Minibinder variants against 8-oxo-dGTP diphosphatase

Target, bacterial 8-oxo-dGTP diphosphatase: MDKHSLKIKIAVLAYFEKDGKVLLQKRKNTGWRDGWYGLVAGHVDEAEPYKLALCREIKEEAGVDVLEEDLEFSHFLSIPAKISDCDRQFFYFTVKKWDGEPFNMEPDKCFELAWFDKLSLPENLIPVVKSGLDKMLAGEKYSEFGWEEGYTERS

Starting binder: QRDFSAAERYRRRTALAQDLLRRLGRRFRGDPERFREAVEQVLEQIRRKDREFYEILKALYEALIQ

Predicted complex (target, then binder):
Amino acid sequence: MDKHSLKIKIAVLAYFEKDGKVLLQKRKNTGWRDGWYGLVAGHVDEAEPYKLALCREIKEEAGVDVLEEDLEFSHFLSIPAKISDCDRQFFYFTVKKWDGEPFNMEPDKCFELAWFDKLSLPENLIPVVKSGLDKMLAGEKYSEFGWEEGYTERS
Amino acid sequence: QRDFSAAERYRRRTALAQDLLRRLGRRFRGDPERFREAVEQVLEQIRRKDREFYEILKALYEALIQ
Repeated sequence: MDKHSLKIKIAVLAYFEKDGKVLLQKRKNTGWRDGWYGLVAGHVDEAEPYKLALCREIKEEAGVDVLEEDLEFSHFLSIPAKISDCDRQFFYFTVKKWDGEPFNMEPDKCFELAWFDKLSLPENLIPVVKSGLDKMLAGEKYSEFGWEEGYTERS
Repeated sequence: QRDFSAAERYRRRTALAQDLLRRLGRRFRGDPERFREAVEQVLEQIRRKDREFYEILKALYEALIQ
């Protein structure tokens, strides 16, 4: 087995901003951080371009149409395996334009989609998601979360 | 906001409603009560926010469960 093979899970995350507010979704019945807010997001499938994956996830989770050209890369977040079963990479994209009003398209997996003042985000925003979001809003393109010794994330 | 024509917006909402009903129908296969509850939760959310989508989804759902 080639020791240079690394298992990584890739998530793409959508940043919607309207009138100074950020769109967040509250997790339900997913088995991890249920009752906590995150961004509209999903894992990239095998052989799936990242922007295409995010457009798919946005439509499935929020019911809005976004074109790949409407997505702008904003932030990359590196996350170690000790938070989950493998290293993870989060790619944050700013959604520049969309059609339709976002709403909860997955009522069995999501309690609500709601707009929050970006200067007053909820206390139950998932810490790893918040970390990348805060850095992105500060204009940074790259950050790392959870690499310090002893860090653990509990649901 | 993206500026789609009225006709294009209608087609997109129809496709969205069809996809939603297909996905929820697969997820709740064999459990029509939970399927109904999920569709009604979506309908209630959009009732005041997107009347066109509400009417499309409601009509397609009612036709599906005939």

All structures and outcomes here are computed predictions, with no experimental check.

Step 1. The starting binder receives L16W+F53W. L16, in helix 1, rests against target K59, G63 and M105, and F53, in helix 3, against target F103. Predicted affinity falls, and the starting binder remains the current lead. The variant cannot be placed reliably on the target. One or both tryptophans may be too bulky.

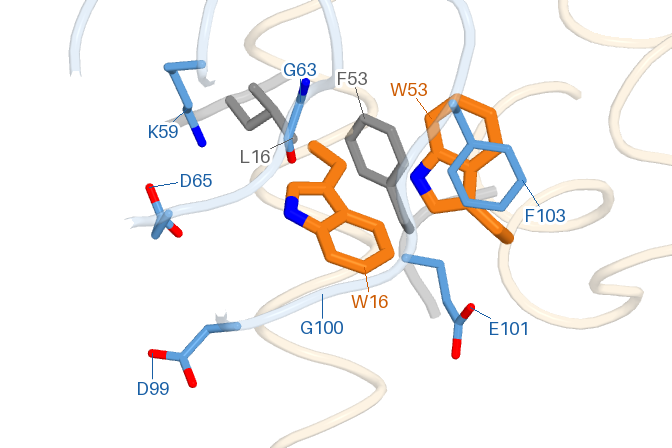
L16W+F53W near target K59, G63 and F103, with old side chains in gray, new ones in orange and target residues in blue. Throughout, dashed lines are the polar contacts of just the one model drawn; the discussion ignores those that don't recur across predictions.

Step 2. A15E changes a helix 1 alanine that has no consistent contact with the target. Predicted affinity holds level, and the substitution is set aside. The glutamate finds no partner either, which probably explains its lack of effect.

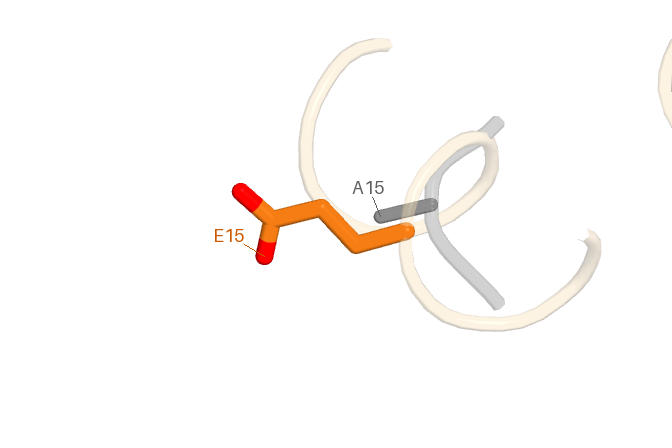
A15E, with no target residue near enough to be drawn.

Step 3. R12K+R23K replaces two helix 1 arginines. R12 forms a salt bridge with target D65, while R23 grazes target E60, M105 and E106. With predicted affinity about the same, the current lead stands. Binder K12 keeps the bridge, and K23 pairs with target E106 and hydrogen-bonds to the target E60 backbone. Binder R2 loses contacts with target W98 and D99. Either basic side chain seems acceptable at the substituted positions.

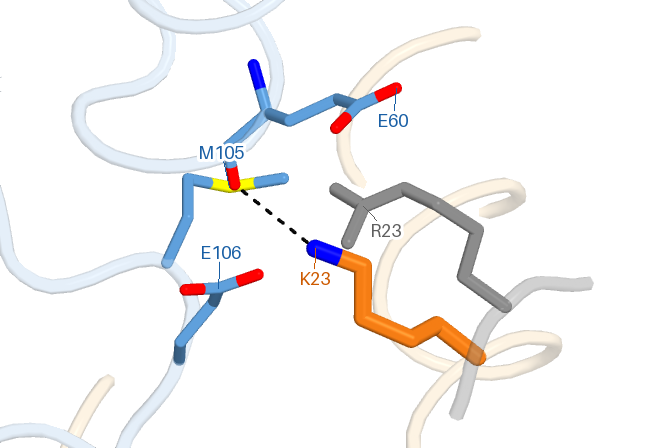
R23K beside target E60, M105 and E106.

Step 4. R23E reverses the charge of the arginine that skirts target E60, M105 and E106. Predicted affinity falls, so the arginine stays. No dependable binding arrangement emerges. Since lysine is tolerated here, repulsion from the two target glutamates is the likely cause.

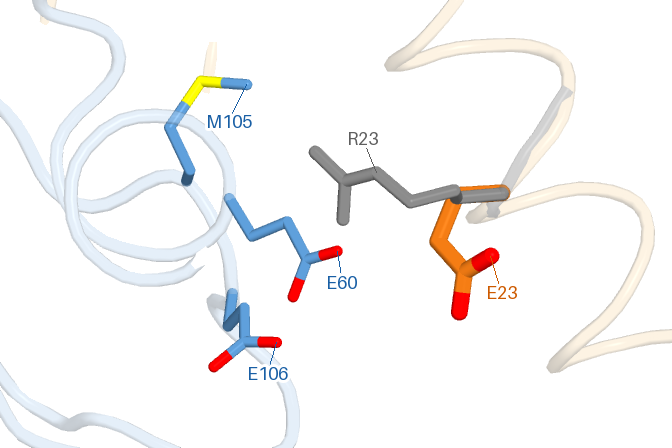
R23E beside target E60, M105 and E106.

Step 5. L24Y replaces a helix 1 leucine that makes no lasting target contact. Predicted affinity rises, making this variant the current lead. The tyrosine hydrogen-bonds to the backbone of target M105, although binder R27 stops packing against target D108. Its length and hydroxyl probably let it reach a loop that leucine cannot engage.

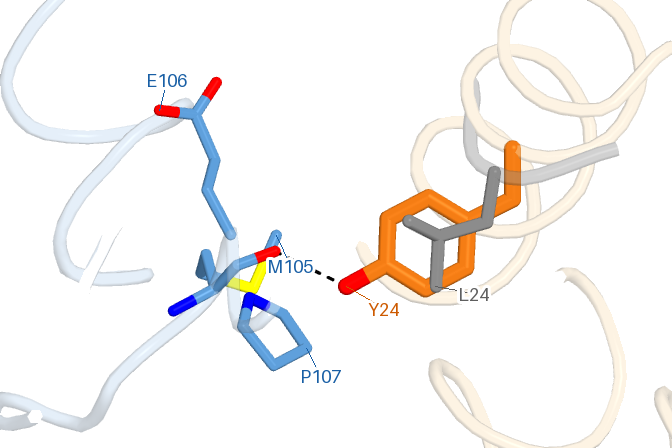
L24Y with target M105, E106 and P107.

Step 6. R2E+I46P alters the binder's N-terminal loop and helix 2. R2 lies against target L67 and D99, pairs with D70 and shares a backbone hydrogen bond with W98. Binder I46 touches target F103. Predicted affinity falls sharply, and neither substitution is kept. The complex is too uncertain to assign contacts. Proline may break the helix and glutamate may be repelled by the acidic surface, but their effects cannot be separated.

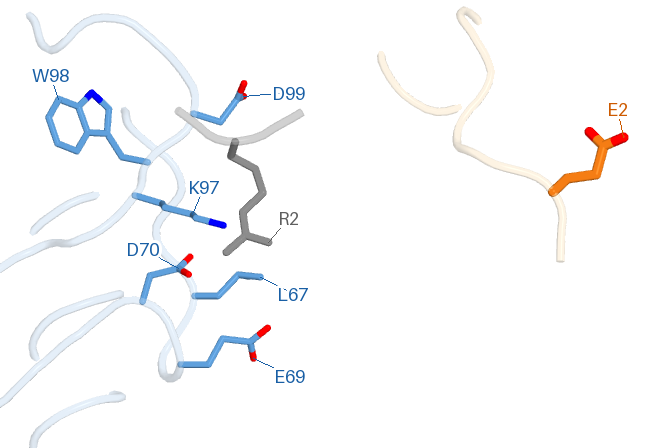
R2E laid onto the current lead's pose, near target L67, D70, W98 and D99.

Step 7. D3Y replaces an aspartate in the N-terminal loop that has no regular target partner. Predicted affinity is essentially unchanged, and the current lead is retained. The ring settles among target L67, D70, K97, W98 and D99, with hydrogen bonds to D70 and the K97 backbone. Binder R2 meanwhile gives up interactions with target L67, D70 and W98, so gains and losses may cancel.

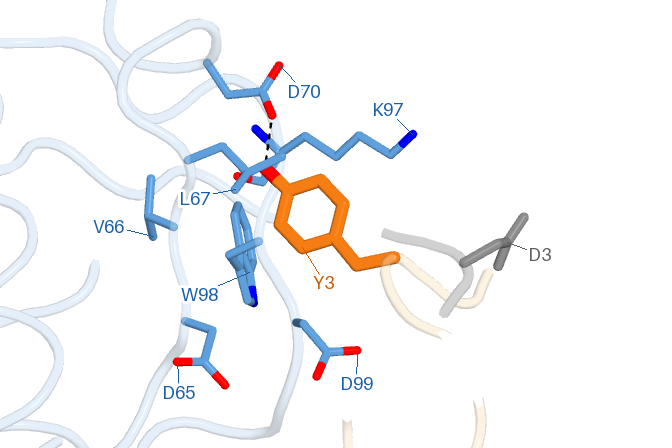
D3Y among target L67, D70, K97, W98 and D99.

Step 8. Q45V changes a helix 2 glutamine that lies along target F103 and N104 and hydrogen-bonds to the N104 backbone. A fall in predicted affinity leaves the glutamine in place. Valine only brushes target N104; binder V42 also loses target F103, while binder F53 gains target M105. The missing hydrogen bond and reduced packing plausibly account for the fall.

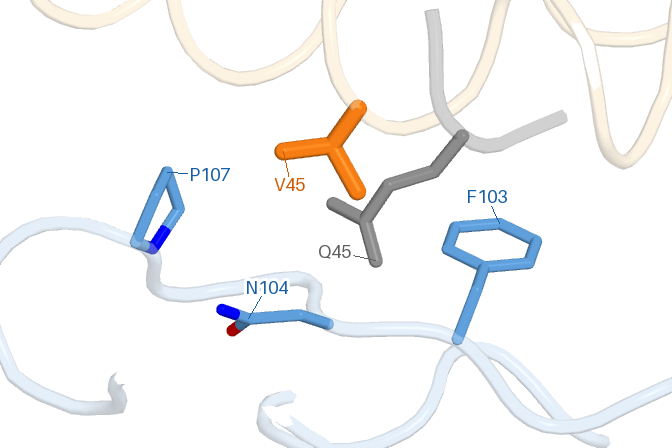
Q45V near target F103, N104 and P107.

Step 9. L16M substitutes the helix 1 leucine seated against target K59, G63 and M105. Predicted affinity rises, and M16 joins Y24 in the current lead. Methionine keeps those neighbors and adds target V64. Elsewhere, binder R23 pairs with target E106 and binder R27 reaches target K109, though binder D19 nears the like-charged target E60. A flexible, unbranched chain may fit this site more closely.

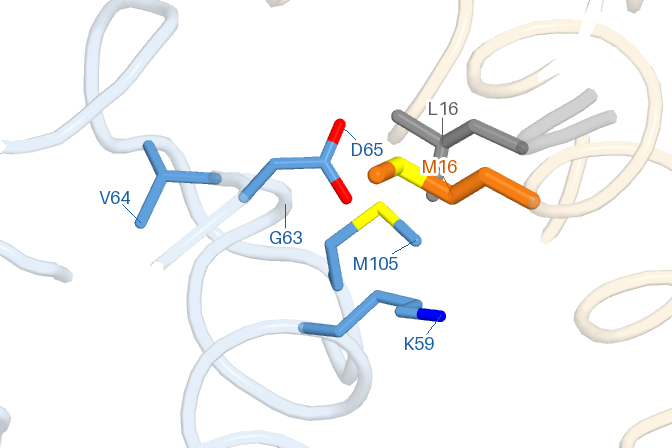
L16M against target K59, G63, V64 and M105.

Step 10. R2Y+L20P replaces the loop arginine that contacts target L67, E69, D70, W98 and D99, and the helix 1 leucine resting on target M105. There is a large fall in predicted affinity, and the pair is dropped. The binder has no reliable placement. Proline within helix 1 is a likely cause, though losing the arginine's salt bridges may contribute.

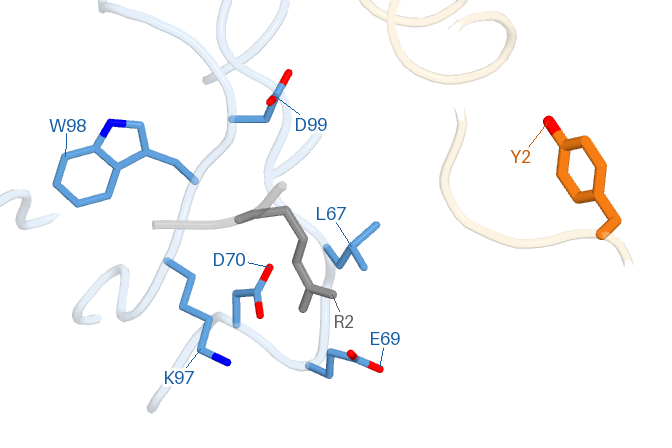
R2Y laid onto the current lead's pose, near target L67, E69, D70 and W98.

Step 11. R27H changes a helix 1 arginine that bridges to target E106 and D108 and touches K109. Predicted affinity falls steeply, so R27 stays. The binder shifts, with histidine lying against target P107 and D108 and hydrogen-bonding to target K28. Binder R2 and F4 lose their packing against target D99. Short and mostly neutral, histidine probably cannot replace the salt bridges that position the helix.

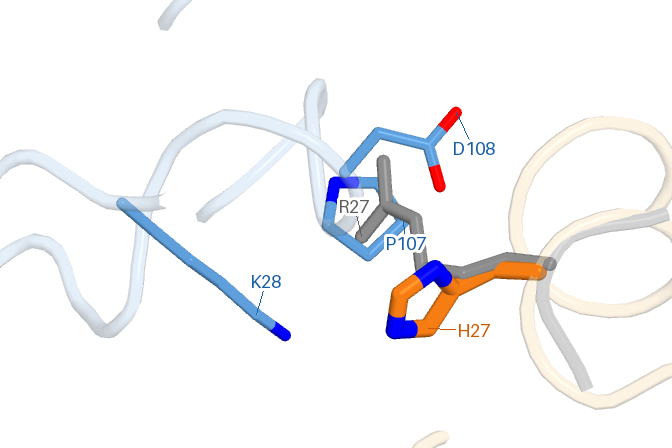
R27H near target K28, P107 and D108, with the old binder laid onto the new pose.

Step 12. R9A+R27F replaces two helix 1 arginines, R9 paired with target D99 and R27 with target E106 and D108. Predicted affinity again falls a long way, and the current lead stands. In a displaced binding position, A9 hardly reaches target D99 and F27 leans on target P107 and D108. The resemblance to step 11 suggests that losing R27 could suffice, leaving the effect of R9A unknown.

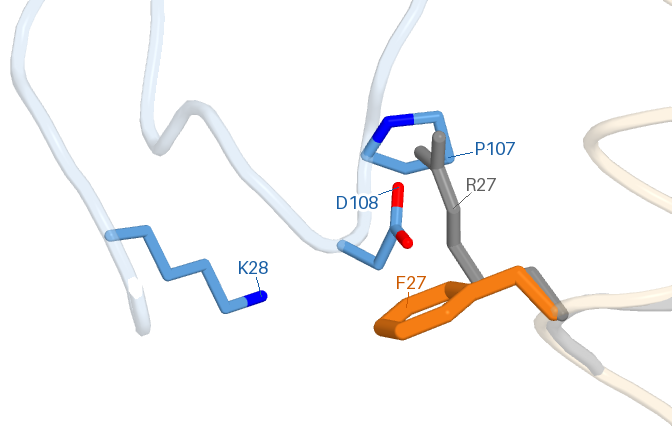
R27F near target K28, P107 and D108, with the old binder laid onto the new pose.

Step 13. D3Y+I46A changes the unpartnered loop aspartate and the helix 2 isoleucine that meets target F103. Predicted affinity rises, and both enter the current lead. Y3 takes over from binder R2 against target L67, W98 and D99, also touching K97 and hydrogen-bonding to D70 and the L67 backbone. A46 still meets target F103, now joined by binder K49, and binder R23 gains a bridge to target E60. Alanine may let helix 2 settle more comfortably, but it is never tested alone, and D3Y's neutral result in step 7 comes from a different background.

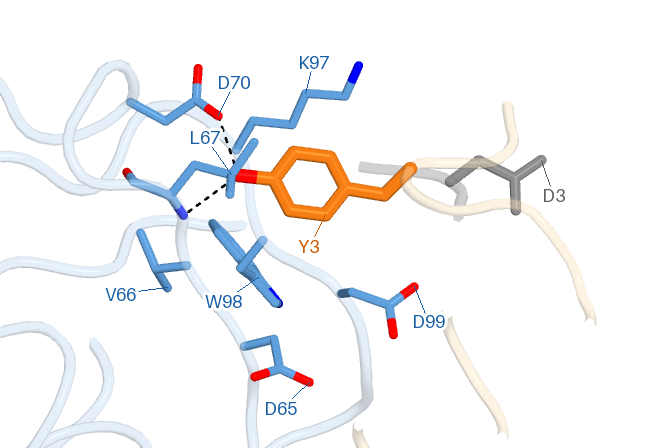
D3Y beside target L67, D70, K97, W98 and D99.

Step 14. D19K+K49R changes a helix 1 aspartate close to target E60 and a helix 2 lysine that pairs with target E101 and touches F103. Predicted affinity shows no clear change, and neither is adopted. R49 reproduces the lysine's contacts, while K19 sits near target K59, apparently trading one repulsion for another. Binder R23 loses its bridge to target E106, and binder Y24 exchanges its bond to target M105 for contact with D108.

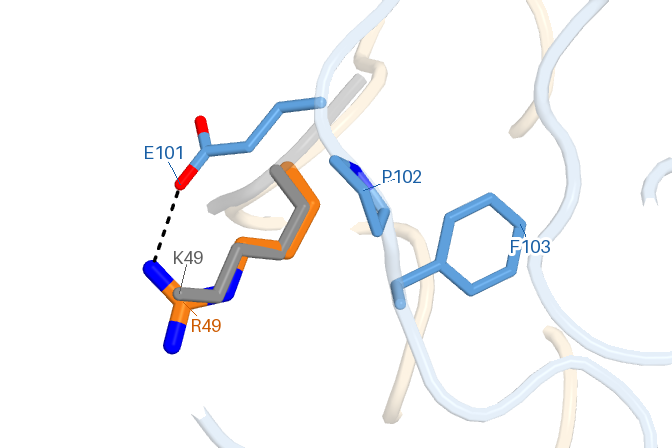
K49R with target E101, P102 and F103.

Step 15. R13M replaces the helix 1 arginine that bridges target D65 and D99. Predicted affinity falls, and R13 is retained. Methionine makes no persistent contact, suggesting that this acidic site needs positive charge more than a long side chain.

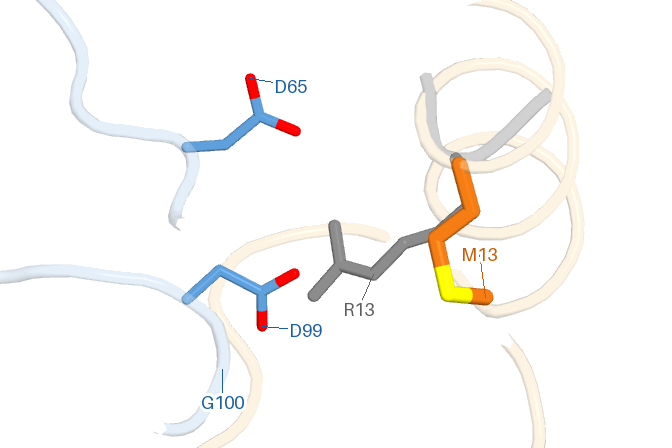
R13M near target D65, D99 and G100.

Step 16. R2P+L20F replaces the loop arginine, now without a stable target contact, and the helix 1 leucine on target M105. Predicted affinity rises, and the variant becomes the current lead. P2 stays unengaged, while F20 lies against target M105. Binder Y24 and R27 gain packing against target D108, though the bond from Y24 to target M105 and the bridge from binder R23 to target E106 disappear. The aromatic ring may cover the methionine better, and proline may stiffen the loop; neither effect is isolated.

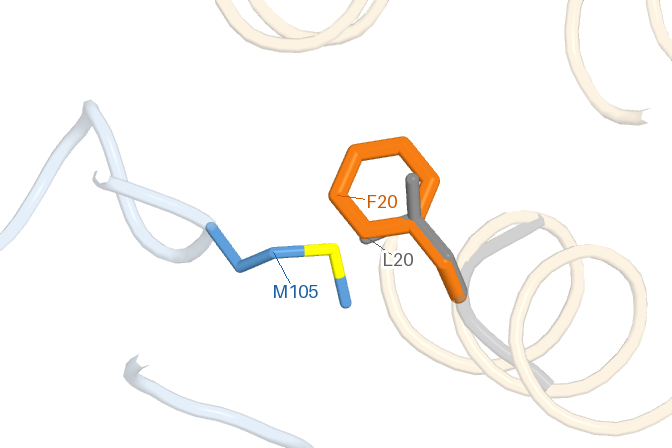
L20F against target M105.

Step 17. Q45V returns, with the helix 2 glutamine now touching target F103 and N104 without a hydrogen bond. Predicted affinity stays level, and the current lead keeps Q45. Valine retains contact with target F103. The contrast with step 8 may arise because there is no longer a hydrogen bond to lose.

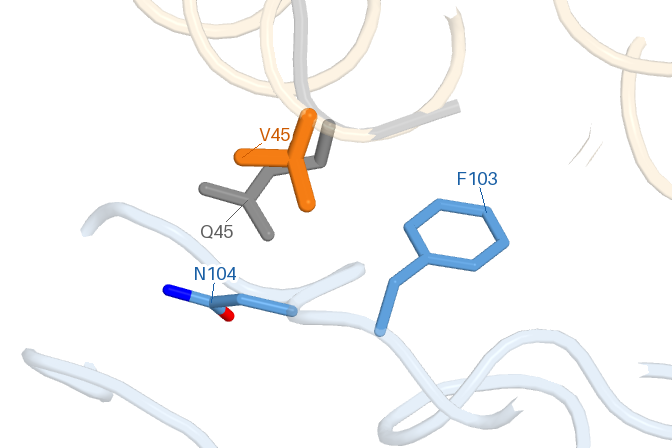
Q45V beside target F103 and N104.

The best design is the variant from step 16, carrying R2P+D3Y+L16M+L20F+L24Y+I46A. Its predicted affinity is far above that of the starting binder, and its interface is modelled with confidence.

Final binder: QPYFSAAERYRRRTAMAQDFLRRYGRRFRGDPERFREAVEQVLEQARRKDREFYEILKALYEALIQ

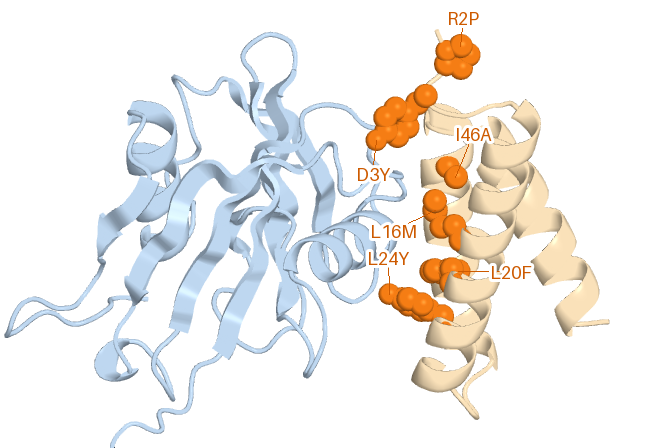
The final complex, with the target in pale blue, the binder in pale orange and side chains that differ from the start as orange spheres.

The predictions favor a binder whose helix 1 combines positive charges with hydrophobic packing. The clearest charge requirements are R27, facing target E106 and D108, and R13, facing target D65 and D99. Binder positions 12 and 23 accept arginine or lysine. Methionine is favored at 16 and tyrosine at 24, and phenylalanine suits 20, at least alongside P2. Together, these three helix residues cover target M105 and its surroundings.

Target F103 is surrounded by binder Q45, A46, K49 and F53. A small side chain suffices at 46, and glutamine at 45 seems to matter when it can hydrogen-bond. The target patch around L67, D70 and W98 accommodates binder R2 or Y3, which appear to compete for it. The predictions argue against an acid at binder position 23 and against removing the charge at 13 or 27. On the weaker evidence of paired substitutions, they also disfavor prolines inside the helices and tryptophans at both 16 and 53.